# A nanobody against an AIG2-like domain, swap by swap

The nanobody covered a surface of helices, loops and strand segments on its target, a gamma-glutamylcyclotransferase AIG2-like domain-containing protein from Bacteroidota. CDR1 and CDR2 lay against the end of one helix and the acidic loop after it, while CDR3 reached a loop near the target's N-terminus. All structures here were computer models, and the binding outcomes were predicted from them rather than measured.

Target sequence: MVHLFSYGTLQKEQVQLETFGRLLEGEKDILTGYTMKMVEITDPEVLRKSNQKYHPILELSGDSSDEVEGMLFEVTEEEILRADEYEVDDYKRIETVFKSGKKGFIYVAK

Starting nanobody: QVQLVETGGGLVQPGGSLRLSCTASGFTFSSYNMHWVRQAPGKGLEWLSSITKKEGSKSYADSVKGRFTISRDNAKNTLYLQMNSLQPDDTAVYFCARRSGRLNHGYYDYWGQGTQVTVSS

Folding the sequences together gives this model.
């Protein structure tokens, strides 16, 4: 079992089912040294189809007082590979240590 | 112009089988995760199954596990749903959908028009 951090839609049970075929077990945790920004969706078709005006991104700040709240989920090694396959090509998986002291993965822009 | 066209629906008796197809055009099919979703009369949308772009890893809702099989043929730009052991509560319009966006911020950006499946004795 490894850990995968979510600050976005993966926290929703329906998204967990669609992505992994099961509900995930997890607990709240905090990612330090990052800020979360909401980026406006400007493509009119994306706006209309997603019914969302903004999407969250992580930015490395380098300041340990910056925090992003989220959920740290337990996933199998097979499931983290499925997540890699599911994620867009412009993002990569990195390992970090969360405020709890647990190690886990996040996806960040390349 | 992205298009998704579902075919293969119809009337079938309980216990029967159908194979749905979704033909994709206007995009690089092999680069997208694809899903099957259905809507029964007077109900909301129900997610059924997904298949990932590269390795074709599959997921299923509990309601269809063991009865339905998702697959894709990237050379033919076609998504499939093999449906076995159909029951009356499988009656719905079946849609294929393209998933777009990041793991932590995803959505369905294109849908087909749907194909009707009716299971009745």
């Amino acid at each position: 079992m490894v850990h995968l951090f979510s600050y976005g839609t993966l926290q929703k049970e329906q998204v967990q089912l669609e992505t992994f075929g099961r509900l995930l077990e997890g607990e709240k945790d905090i990612l330090t040294g990052y800020t979360m920004k909401m980026v406006e969706i400007t493509d009119p078709e994306v706006l209309r189809k997603s019914n969302q005006k903004y999407h969250p991104i992580l930015e490395l700040s380098g300041d340990s007082s910056d925090e992003v709240e989220g959920m740290l989920f337990e996933v199998t090694e097979e499931e983290i590979l499925r997540a890699d396959e599911y994620e867009v090509d412009d993002y990569k998986r990195i390992e970090t240590v969360f405020k709890s002291g647990k190690k886990g993965f996040i996806y960040v822009a390349k | 112009q992205v298009q998704l066209v579902e075919t293969g629906g119809g009337l079938v008796q309980p216990g029967g089988s159908l194979r749905l197809s979704c033909t994709a055009s206007g995009f690089t099919f092999s680069s997208y995760n694809m899903h099957w979703v259905r809507q029964a009369p007077g109900k909301g949308l129900e997610w059924l199954s997904s298949i990932t772009k590269k390795e074709g890893s599959k997921s299923y809702a509990d309601s269809v596990k063991g009865r339905f099989t998702i697959s894709r043929d990237n050379a033919k730009n076609t998504l499939y749903l093999q449906m076995n052991s159909l029951q009356p509560d499988d009656t719905a319009v079946y849609f294929c959908a393209r998933r777009s966006g990041r793991l932590n911020h995803g959505y369905y950006d294109y849908w087909g028009q749907g194909t009707q499946v009716t299971v009745s004795s």

Numbering runs sequentially along each chain, without an antibody scheme. Each candidate was made from the best design so far and compared with it.

## The CDR3 anchors and the CDR2 edge

N104T changed a CDR3 asparagine that hydrogen-bonded to target S6, lay against S6 and Y7, and paired its backbone with T9. The swap was predicted to destabilize the complex. No reliable binding pose emerged, but a branched threonine may fit this backbone pairing poorly.

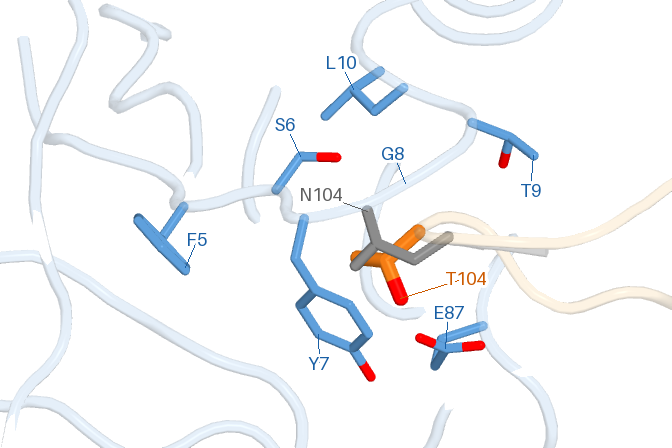
N104T beside target S6, Y7, G8 and T9, with the old side chain gray, the new one orange and target residues blue. Only one of the repeated predictions is pictured each time, with dashes for its possible hydrogen bonds; the text counts only contacts that most of the models share.

D109Q neutralized a CDR3 aspartate whose backbone hydrogen-bonded to target K49. This candidate was expected to be a weaker binder and could not be placed with confidence. A backbone bond alone does not explain that, though the negative charge may have suited the nearby lysine.

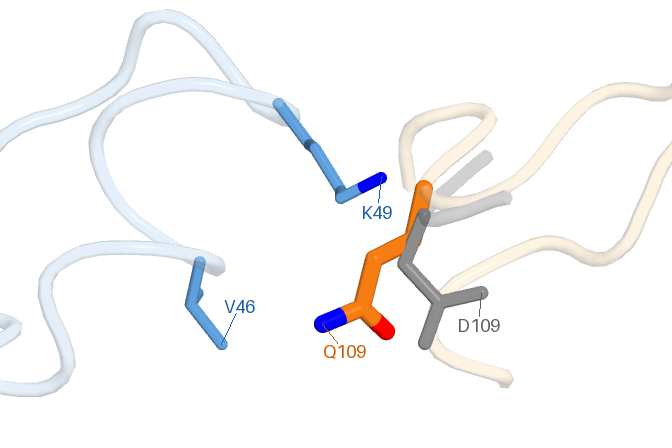
D109Q laid onto the earlier design's pose, near target V46 and K49.

In CDR2, T52K replaced a threonine that rested on target R82 and E85 and hydrogen-bonded to the latter. The candidate was predicted to bind worse. Its pose was uncertain; lysine may have been too long for the spot, or repelled by R82.

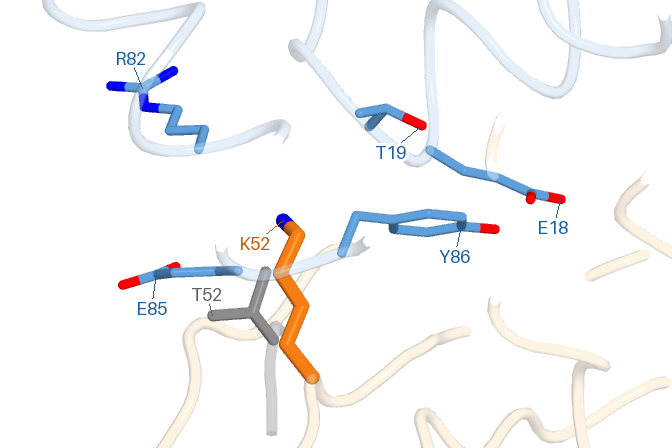
T52K near target R82, E85 and Y86.

K54R/R102G altered two loops. K54 in CDR2 had formed a salt bridge with target D89, while R102 in CDR3 had hydrogen-bonded to target Y7 and the P56 backbone and leaned on Y91. The modelled interface improved greatly, and both swaps were carried forward. R54 kept the salt bridge, and G102 only grazed the target. Binder L103 gained backbone bonds to target T9 and L10, and binder R99 bridged to target E18, although binder H35 and E55 lost contacts. Glycine plausibly let CDR3 settle closer, but neither swap was tested alone.

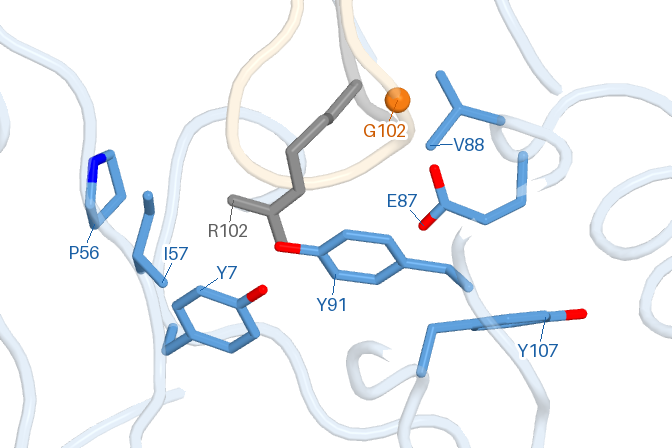
R102G among target Y7, P56, E87, V88 and Y91.

G101I/N104I put isoleucines in place of a glycine that brushed target V88 and the asparagine bonded along target S6 to T9. Predicted binding was far worse, with no dependable pose. Lost hydrogen bonds at 104 would fit the N104T result, though bulk at 101 could also have contributed.

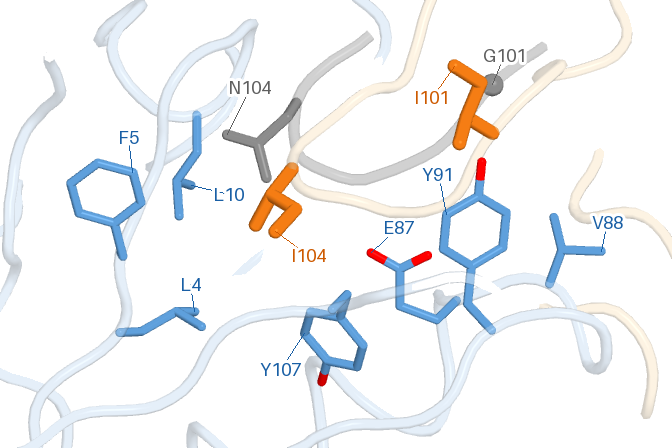
G101I/N104I with target F5, L10, E87 and V88.

K53A trimmed a CDR2 lysine that hydrogen-bonded to the backbone of target E85, Y86 and E87. The modelled interaction got weaker. Alanine held no lasting contact, which suggested that the lysine's reach mattered: a helix end exposes carbonyl oxygens that suit a positive amine.

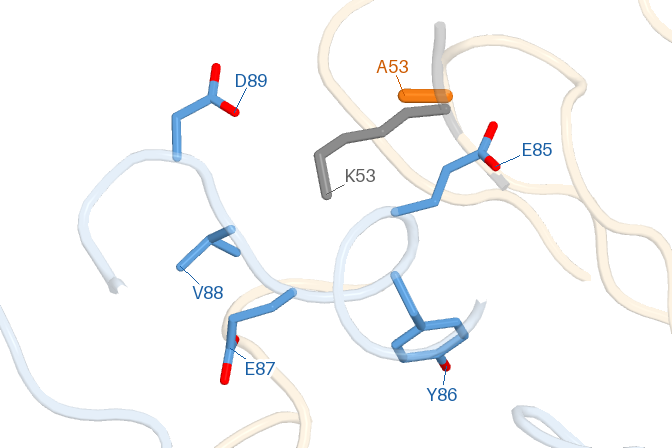
K53A beside target E85, Y86 and E87.

## Around the target's E18 and Y86 helices

H35K replaced a CDR1 histidine lying against target E18. The result was expected to be a weaker binder. Lysine formed a salt bridge with E18, but binder Y108 lost its hydrogen bond to that glutamate, and binder N104 lost some packing. The new charge pair may have come at its neighbours' expense.

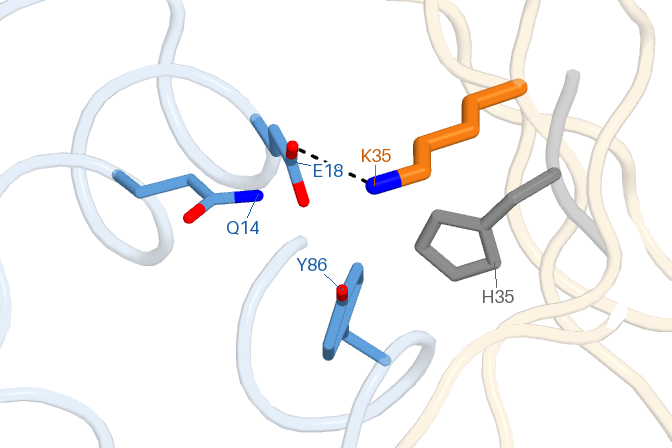
H35K with target Q14, E18 and Y86.

L103G removed a CDR3 side chain nestled among target T19, A83, Y86, E87 and Y107. It was predicted to destabilize the complex severely, and no convincing pose remained. Glycine probably left that pocket empty and loosened the loop's backbone bonds.

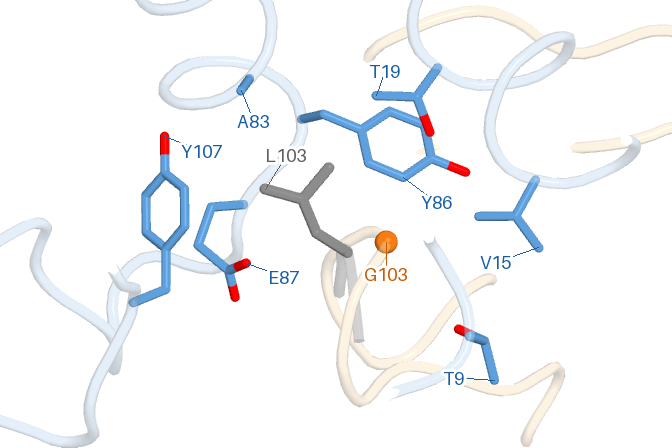
L103G amid target T19, A83, Y86, E87 and Y107.

L103H offered the same pocket a polar ring in place of leucine. The modelled interface deteriorated, though less than with glycine. Histidine kept most of the packing and hydrogen-bonded to target E87, but lost the contact with A83 and the backbone bond to E87. The pocket seemed to prefer a nonpolar occupant.

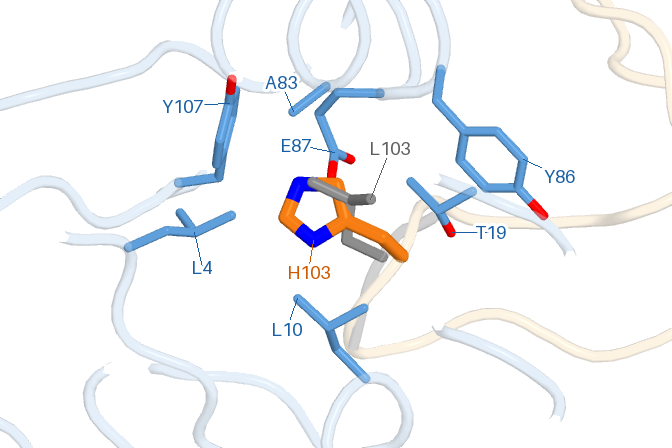
L103H amid target L10, T19, A83, Y86 and E87.

K53H again changed the lysine that capped the target backbone from E85 to E87. This candidate was predicted to bind worse. Histidine only skimmed the surface, presumably because, like alanine, it lacked lysine's length and dependable charge.

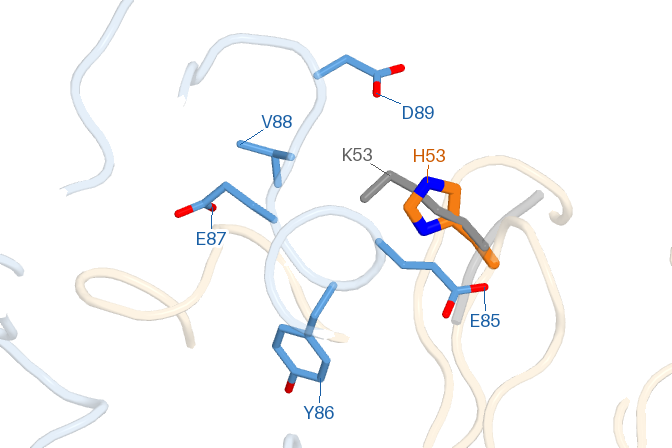
K53H near target E85, E87 and D89.

S57D put an acid where a CDR2 serine hydrogen-bonded to target R82 through both side chain and backbone. The modelled interaction weakened. Aspartate traded those bonds for packing and a salt bridge with R82, and binder K53 lost its bond to target Y86. Nearby target E85 may have made another negative charge unwelcome.

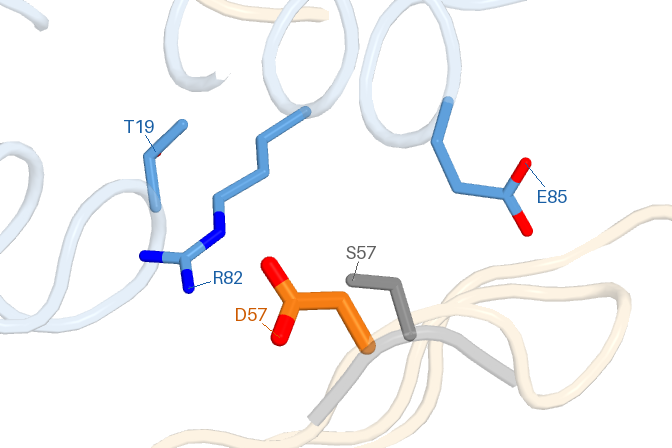
S57D beside target R82 and E85.

H35Y enlarged the ring resting on target E18. Predicted binding was about the same, so histidine stayed. Tyrosine lay against E18 too, suggesting that this position accepted either ring more readily than a lysine.

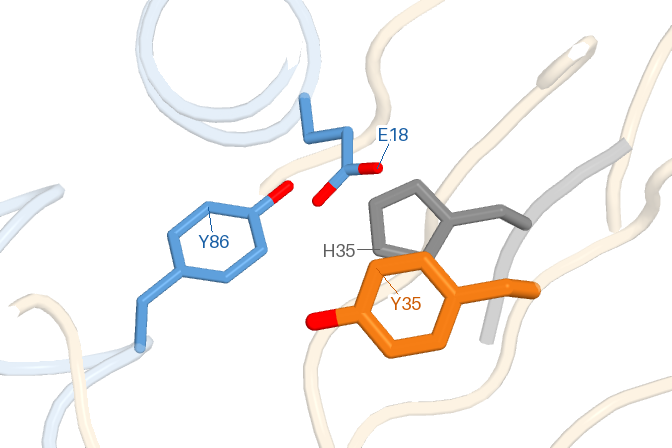
H35Y with target E18 and Y86.

## The patch at target H55 and the acidic rim

H105F changed a CDR3 histidine that sat against target H55 and Y91, its backbone bonded to T9. The swap was predicted to stabilize the complex, making this the best design so far. Phenylalanine kept the backbone bond and nestled against target I41, Q52 and H55. A nonpolar ring likely matched the isoleucine side of this patch better.

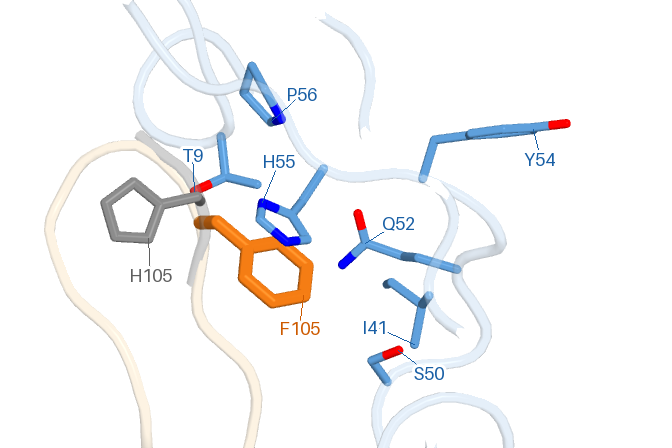
H105F near target T9, I41, Q52 and H55.

N33M/R54G replaced a CDR1 asparagine that touched target Y86 and bonded to its backbone, along with the arginine bridging to target D89. The candidate was expected to be a much weaker binder and had no trustworthy pose. Losing either polar contact, or both, could have been responsible.

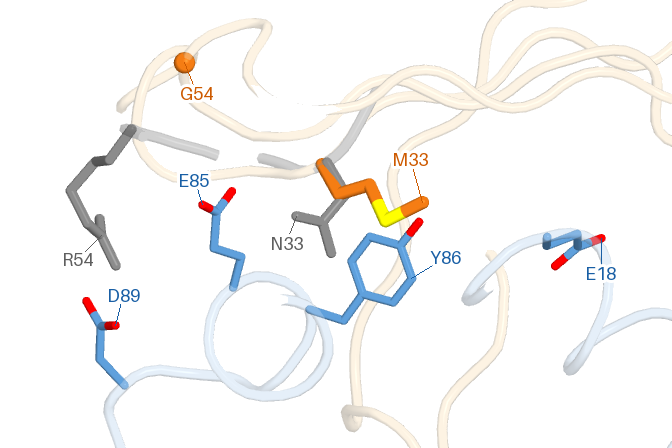
N33M/R54G with target E85, Y86 and D89.

E55R/F105Y reversed the charge of a CDR2 glutamate lying against target E85 and added a hydroxyl to the ring touching target I41, Q52 and H55. The modelled interaction was essentially unchanged in strength, and neither swap was kept. R55 formed salt bridges with target E78 and E85, but Y105 lost the packing on I41 and Q52, and binder K53 lost bonds to the target backbone. Gains and losses may have cancelled.

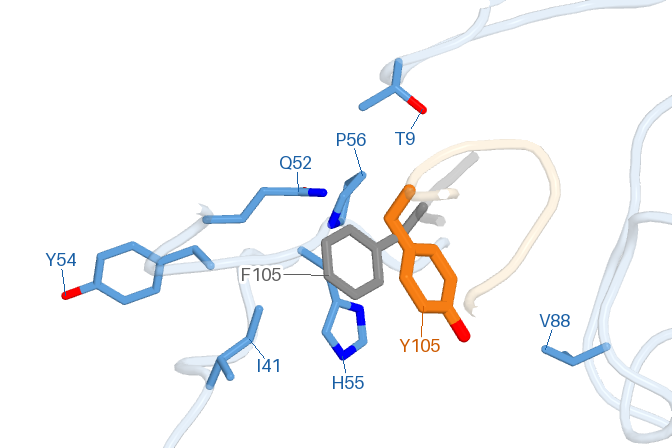
F105Y near target T9, I41, Q52 and H55.

F105Q exchanged that same well-packed ring for a flexible amide. The modelled interface deteriorated. Glutamine hydrogen-bonded to target Y7 and the P56 backbone but gave up I41 and Q52, so aromatic packing appeared to be worth more here than added polar bonds.

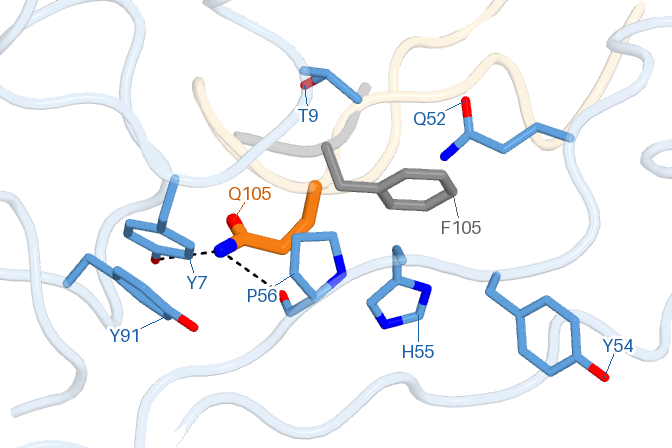
F105Q with target Y7, Q52, H55 and P56.

## The base of CDR3

R99Y replaced the arginine that formed a salt bridge with target E18. This candidate was predicted to bind better, and the swap was carried forward. Tyrosine lay against target Y86, and binder H35 now also touched and hydrogen-bonded to that residue. This cluster of rings apparently outweighed losing the salt bridge and the backbone bond from binder L103 to target T9.

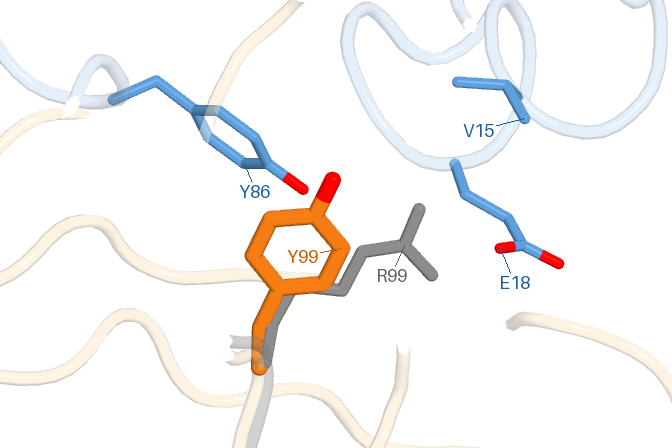
R99Y beside target V15, E18 and Y86.

Y108N shortened a tyrosine that both rested on target E18 and hydrogen-bonded to it. The modelled interaction got weaker. Asparagine made only glancing contact with target E18 and K49, probably because it could not span the gap.

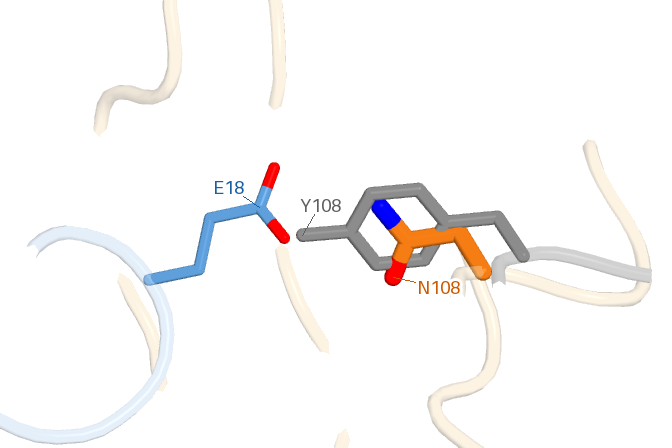
Y108N with target E18.

## The whole interface

The best design overall carried K54R/R99Y/R102G/H105F and was predicted to bind far better than the start, with a confidently modelled interface.

Final nanobody: QVQLVETGGGLVQPGGSLRLSCTASGFTFSSYNMHWVRQAPGKGLEWLSSITKREGSKSYADSVKGRFTISRDNAKNTLYLQMNSLQPDDTAVYFCARYSGGLNFGYYDYWGQGTQVTVSS

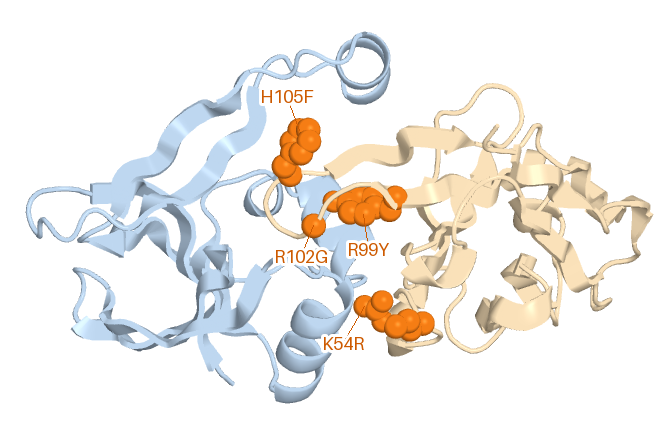
The final complex, with the target pale blue, the binder pale orange and side chains that differ from the start as orange spheres.

In CDR3, the predictions favored asparagine at 104 bonding along target S6 to T9, leucine at 103 filling the adjacent pocket, and phenylalanine at 105 against target I41 and H55. They also favored tyrosines at 99 and 108, facing target Y86 and E18 respectively, and aspartate at 109. Glycine at 102 and arginine at 54 were supported only as a pair.

In CDR1 and CDR2, they favored a ring at 35, small hydroxyl side chains at 52 and 57 beside target R82, and lysine at 53 to cap the helix. Binder N33 and G101 were changed only in double swaps, so their separate worth remained open. The predictions argued against emptying the leucine pocket, shortening the side chains at 53 and 108, or trading a snug fit for an extra salt bridge or hydrogen bond.